Designing an antibody Fv against a secreted Verticillium protein

The target, a secreted Verticillium protein or possibly one domain of it: MHVPTQLAVSLLAGLATADFYLWSGSCSTSSGLKFPLSVASNSGPCSGTVWKGDWGSNIMNTTDPCNKNAEYWYKRTGSGTYDLFRDLAGTRKVGNCKDGGRVVQTCGLTPIVCSMGRIGHCKTPTCNMKN

The starting antibody Fv: VH: QVQLQQSGPGLVKPSGTLSLTCAVSGASISIGYYWSWVRQSPGRGLEWIGGIYSSGRTYYSPSLKSRVTMSVDQPKNQFSLHLTSVTAADTAVYYCARENSRLDYWGQGTLVTVSS VL: DIQLTQSPSSLSVSVGDRVTITCRASQALFGNIAWYQQKPGKAPKLLLYAADTLQSGVPSRFSGSGSGTDFTLTISSLQPEDFATYYCQHGLPLSFFGGGTKVEIK

Numbering is sequential along each chain. Every structure and binding effect here comes from computation, and none has been measured.

The site spans strands and loops of the target. At the start, the heavy chain lies against the target's Asp54, Ile59 and Asn61, while the light chain meets a hydrophobic stretch including Phe35, Leu37, Leu109 and Pro111. Both chains engage the target's Lys52.

1. The variant with isoleucine in place of heavy Ser28 is predicted to bind far worse than the start. The serine, in CDR-H1, has no consistent contact with the target, and the isoleucine variant cannot be placed on the target with confidence. The contacts offer no explanation, and we keep the serine.

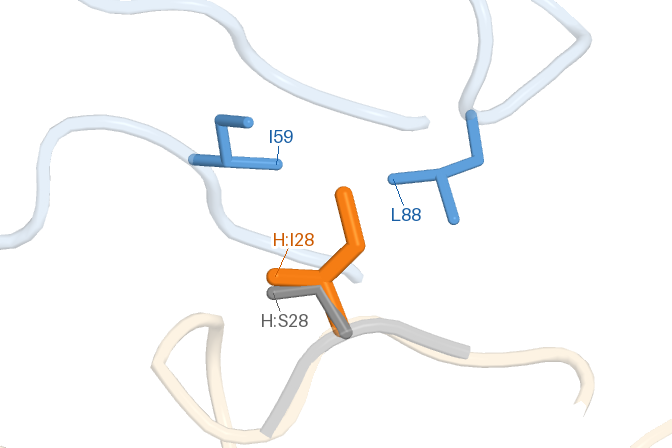
Isoleucine in place of heavy Ser28, laid onto the earlier pose with target Ile59 and Leu88; in the close-ups, old side chains are gray, new ones orange and target residues blue. These views use one predicted model apiece and draw its polar contacts as dashes; the text counts only contacts that most of the models share.

2. I'd call phenylalanine in place of light Gln27 a winner for predicted binding. This CDR-L1 glutamine rests on the target's Pro111, whereas the ring lies against Ile112, plausibly a better match for such a nonpolar surface. The heavy chain's contacts rearrange too: its Tyr33 reaches the target's Trp73 and its Ser55 hydrogen-bonds to Asp54, while its Tyr59 leaves Phe35. This becomes the best design so far.

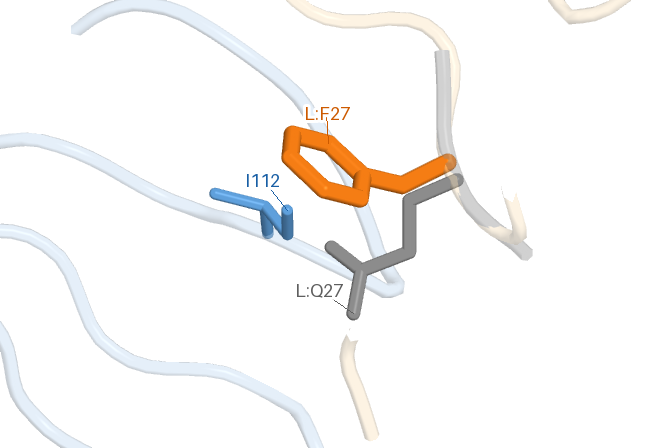
Phenylalanine in place of light Gln27, with target Ile112 and the old binder laid onto the new pose.

3. If we introduce phenylalanine in place of heavy Tyr53 and tyrosine in place of light Leu94, predicted binding holds about steady. In CDR-H2, Tyr53 lies against the target's Asp54 and hydrogen-bonds to the Ile59 backbone; lacking the hydroxyl, phenylalanine only grazes Asp54 and Ser57. In CDR-L3, the new tyrosine keeps leucine's contact with the target's Phe35 but loses Leu33. Both changes may be harmless, or they may offset each other. Neither is kept.

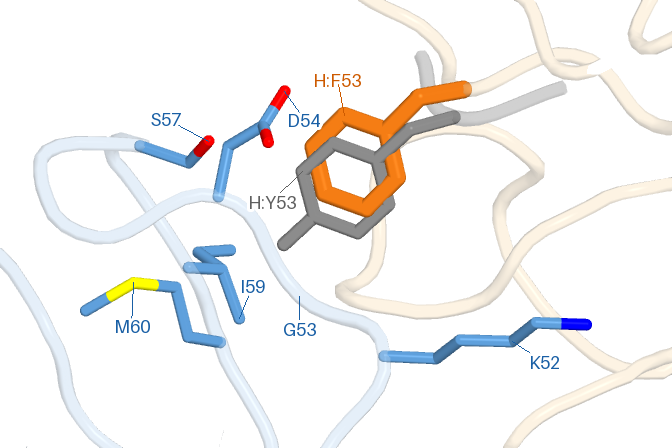
Phenylalanine in place of heavy Tyr53, with target Lys52 to Asp54, Ser57, Ile59 and Met60.

4. The design with proline in place of heavy Ile31 is expected to bind about as well as the best design so far. The CDR-H1 isoleucine sits against the target's Trp73 and Leu88, and proline settles on Ile59 instead. Trading one hydrophobic contact for another seems to cost little, even though heavy Ser55 loses its hydrogen bond to the target's Asp54. Isoleucine stays.

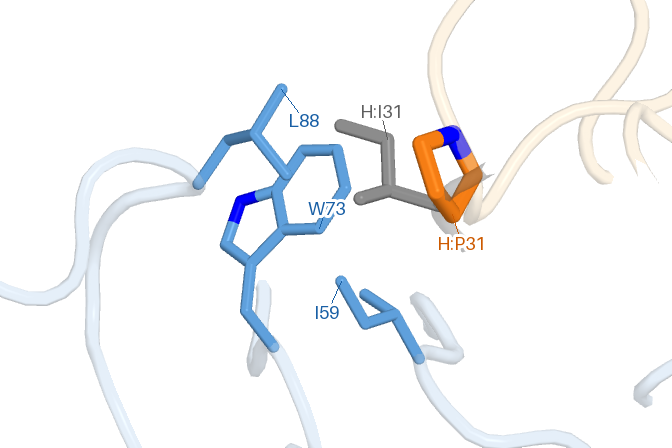
Proline in place of heavy Ile31, with target Ile59, Trp73 and Leu88.

5. Phenylalanine in place of heavy Tyr33, together with aspartate in place of heavy Tyr59, I'd call a predicted gain. The CDR-H1 ring still rests on the target's Asn61 and Trp73 but gives up its hydrogen bond to Glu71. In CDR-H2, Tyr59 lies against the target's Pro36 and Lys52, while aspartate only brushes Pro36. Heavy Ser101 gains a hydrogen bond to the target's Val50 backbone, and heavy Arg102 loses its salt bridge to Glu71. These contacts don't readily explain the gain, and this design alone cannot apportion it. Both changes carry forward.

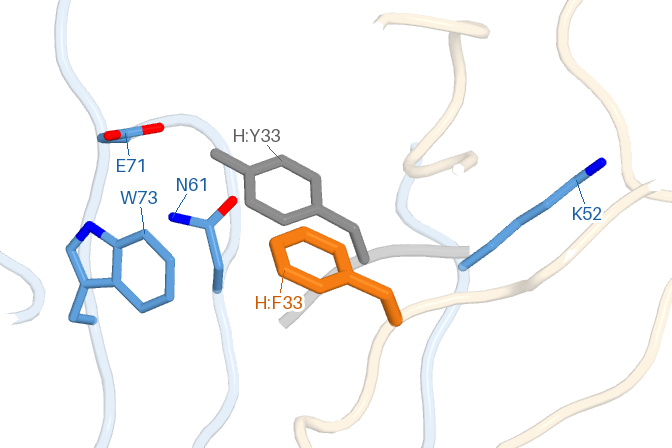
Phenylalanine in place of heavy Tyr33, with target Lys52, Asn61, Glu71 and Trp73.

6. If we put glycine in place of heavy Ser101, modelled binding hardly moves. The CDR-H3 serine touches the target's Val50 and hydrogen-bonds to its backbone, while glycine only skims Val50, Trp51 and Lys52. That bond may be worth little because water can satisfy the same groups. We retain the serine.

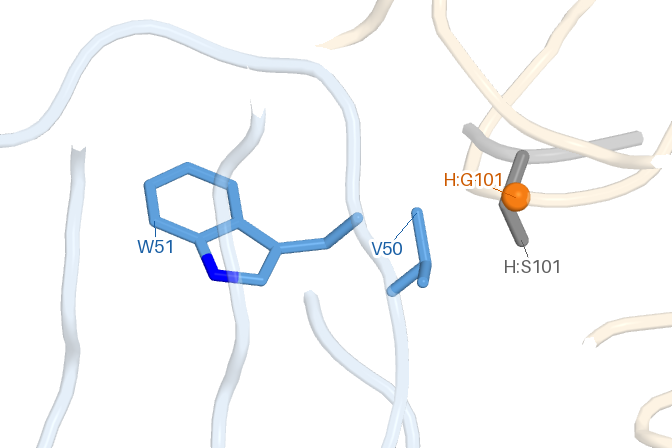
Glycine in place of heavy Ser101, with target Val50 and Trp51.

7. The variant with tyrosine back in place of heavy Phe33 binds about equally, according to the prediction. Either ring lies on the target's Asn61 and Trp73, although with tyrosine the backbone hydrogen bond between heavy Gly32 and the target's Ile59 disappears. Since the hydroxyl seems to matter little, I suspect the gain in design 5 owes more to heavy Asp59. Phenylalanine remains.

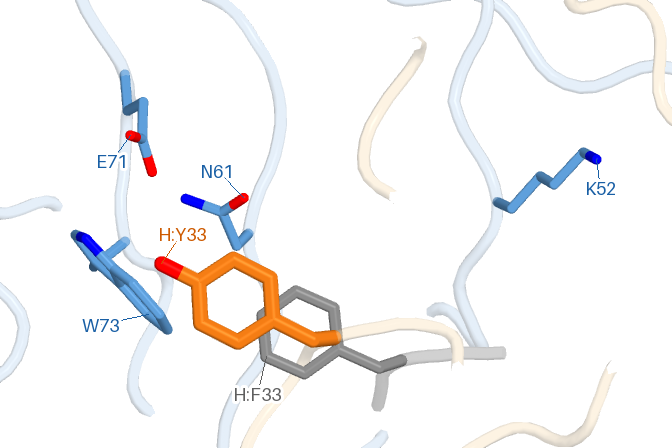
Tyrosine in place of heavy Phe33, with target Lys52, Asn61, Glu71 and Trp73.

8. I'd call asparagine in place of both heavy Tyr53 and heavy Ser54 a loser for predicted binding. The tyrosine covers the target's Gly53 and Asp54, whereas its replacement scarcely reaches Asp54. The serine has no lasting contact, and asparagine there only grazes the target's Asp54 and Ser57. Losing the ring could be the cost, which fits phenylalanine being tolerated in design 3, but neither change is tested alone. Both are dropped.

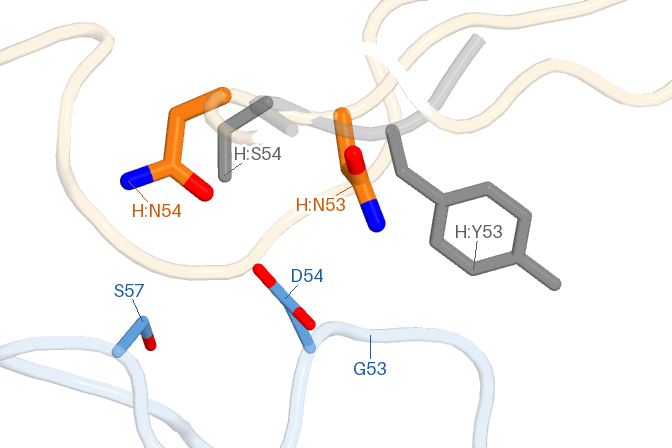
Asparagine in place of heavy Tyr53 and Ser54, with target Gly53, Asp54 and Ser57.

9. If we introduce aspartate in place of heavy Glu99, we see much the same computed binding. Both acids, from CDR-H3, lie against the target's Lys52 and form a salt bridge with it. The long, flexible lysine can presumably accommodate the shorter partner. Glutamate stays.

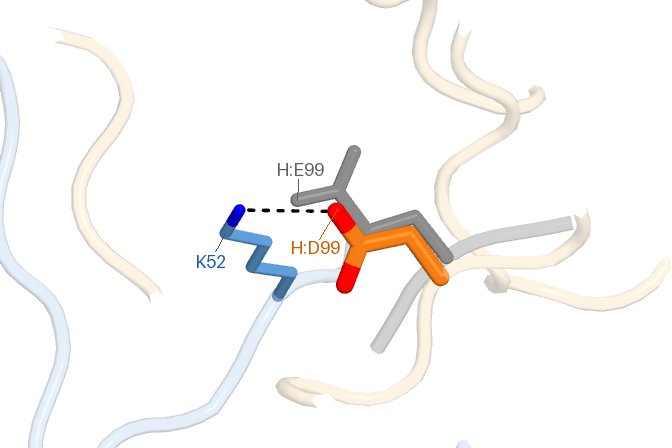
Aspartate in place of heavy Glu99, with target Lys52.

10. The design with asparagine in place of light Phe30 is predicted to bind about equally. This CDR-L1 ring nestles among the target's Leu37, Val39, Cys46, Ser47, Val50 and Leu109. Asparagine instead touches Ser47 and hydrogen-bonds to its backbone, and light Asn32 adds a bond to the target's Gly48 backbone. Those polar contacts may make up for the lost hydrophobic ones. We keep phenylalanine.

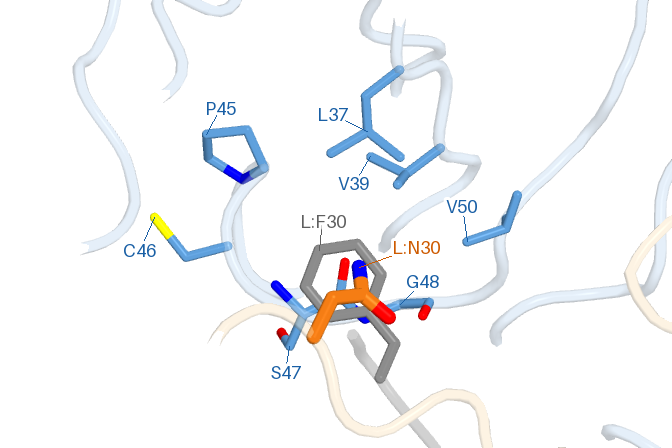
Asparagine in place of light Phe30, with target Leu37, Val39, Pro45 to Gly48 and Val50.

11. Arginine in place of light Phe27 I'd call a large loss in predicted binding. The ring covers the target's Pro111 and Ile112, but arginine reaches only Pro111, and the pose shifts. Across the interface, heavy Phe33 leaves the target's Trp73, and heavy Gly32 loses its bond to Ile59. A charged side chain appears to be a poor anchor on this nonpolar patch, and the change is discarded.

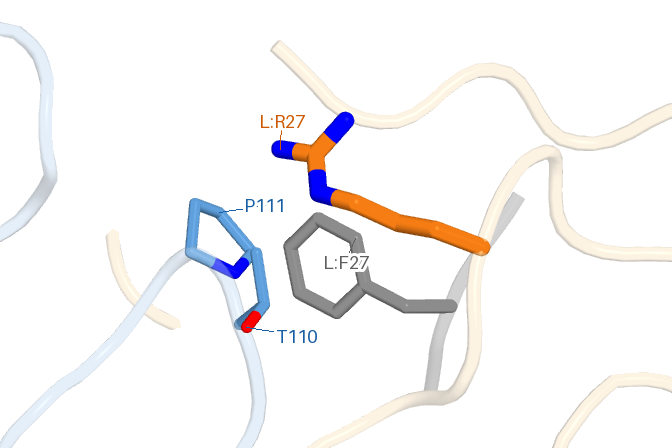
Arginine in place of light Phe27, with target Thr110 and Pro111 and the old binder laid onto the new pose.

12. If we introduce serine in place of heavy Tyr34, the prediction is tighter binding. The CDR-H1 tyrosine leans on the target's Lys52, while serine makes no regular contact. Heavy Arg57 gains a hydrogen bond to the target's Gly53 backbone, and heavy Ser101 loses its bond to Val50. Perhaps removing the ring lets the loops settle around the lysine. This is now the best design so far.

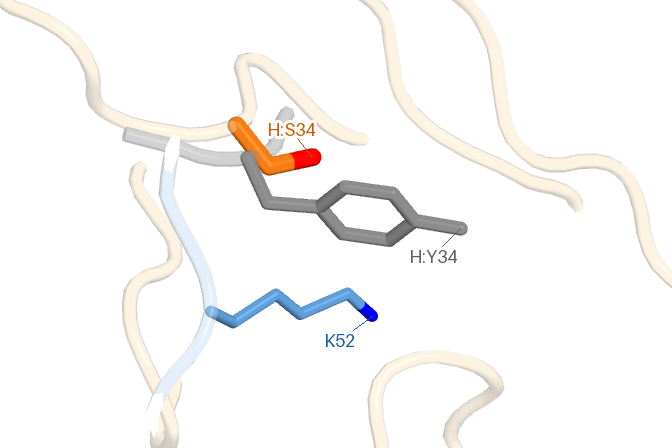
Serine in place of heavy Tyr34, with target Lys52.

13. The variant with glutamine back in place of light Phe27 is expected to bind far worse. The ring now contacts the target's Phe35 as well as Pro111 and Ile112, and glutamine keeps only Pro111. Again the pose shifts and heavy Phe33 leaves the target's Trp73, while heavy Ile31 comes off Leu88. Glutamine is uncharged, so the likely problem it shares with arginine is the missing hydrophobic ring. Phenylalanine stays.

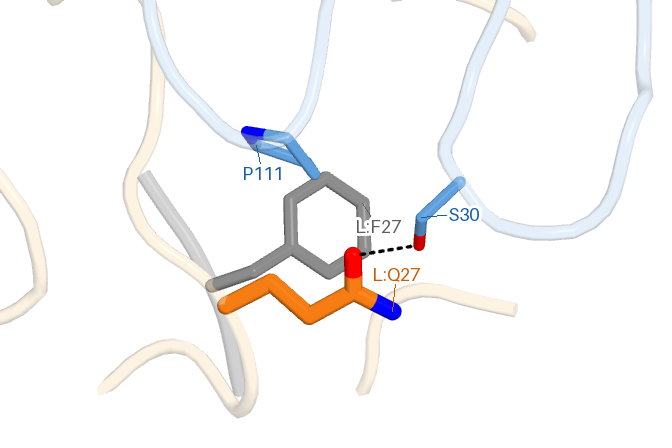
Glutamine in place of light Phe27, with target Ser30 and Pro111 and the old binder laid onto the new pose.

14. I'd call histidine in place of heavy Gly32 a severe setback for modelled binding. The CDR-H1 glycine makes backbone-to-backbone hydrogen bonds with the target's Asp54 and Ile59. Histidine presses against Gly53, Asp54, Ser57 and Met60 and bonds to the Asp54 backbone, but the Ile59 bond is gone, and heavy Tyr53 leaves the target's Asp54 for Lys52. The side chain probably crowds a spot where the backbones need to meet, so glycine is retained.

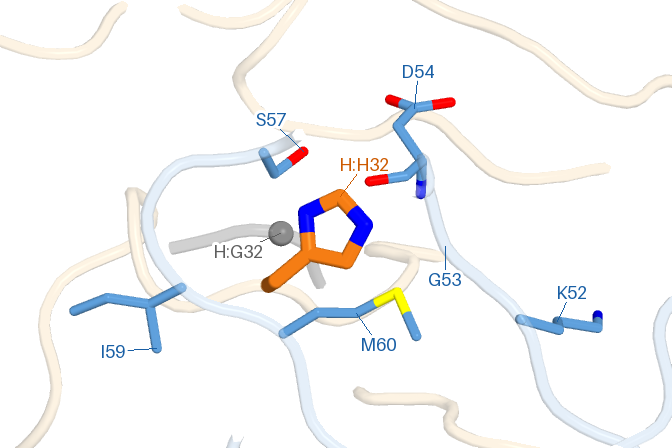
Histidine in place of heavy Gly32, with target Lys52 to Asp54, Ser57, Ile59 and Met60.

The best overall is design 12, carrying light Phe27 and heavy Phe33, Ser34 and Asp59. It is predicted to bind far better than the start, and its interface is modelled with confidence.

Its sequence: VH: QVQLQQSGPGLVKPSGTLSLTCAVSGASISIGFSWSWVRQSPGRGLEWIGGIYSSGRTDYSPSLKSRVTMSVDQPKNQFSLHLTSVTAADTAVYYCARENSRLDYWGQGTLVTVSS VL: DIQLTQSPSSLSVSVGDRVTITCRASFALFGNIAWYQQKPGKAPKLLLYAADTLQSGVPSRFSGSGSGTDFTLTISSLQPEDFATYYCQHGLPLSFFGGGTKVEIK

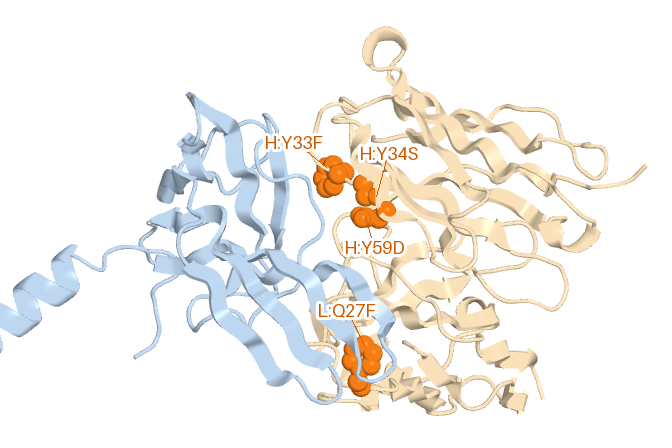
The whole final complex, with the target pale blue, the binder pale orange and side chains that differ from the start as orange spheres.

For this target, the predictions most clearly favor a hydrophobic ring at light 27, against the target's Phe35, Pro111 and Ile112, and glycine at heavy 32, close to the Asp54 and Ile59 backbone. They prefer serine to tyrosine at heavy 34 and, less certainly, aspartate at heavy 59. Either phenylalanine or tyrosine serves at heavy 33 against the target's Asn61 and Trp73, either acid at heavy 99 pairs with Lys52, and a ring at heavy 53 seems worth keeping beside Asp54. Light 30 tolerates asparagine, heavy 31 proline and heavy 101 glycine. The predictions argue against polar or charged side chains at light 27, bulk at heavy 32, isoleucine at heavy 28, and paired asparagines at heavy 53 and 54.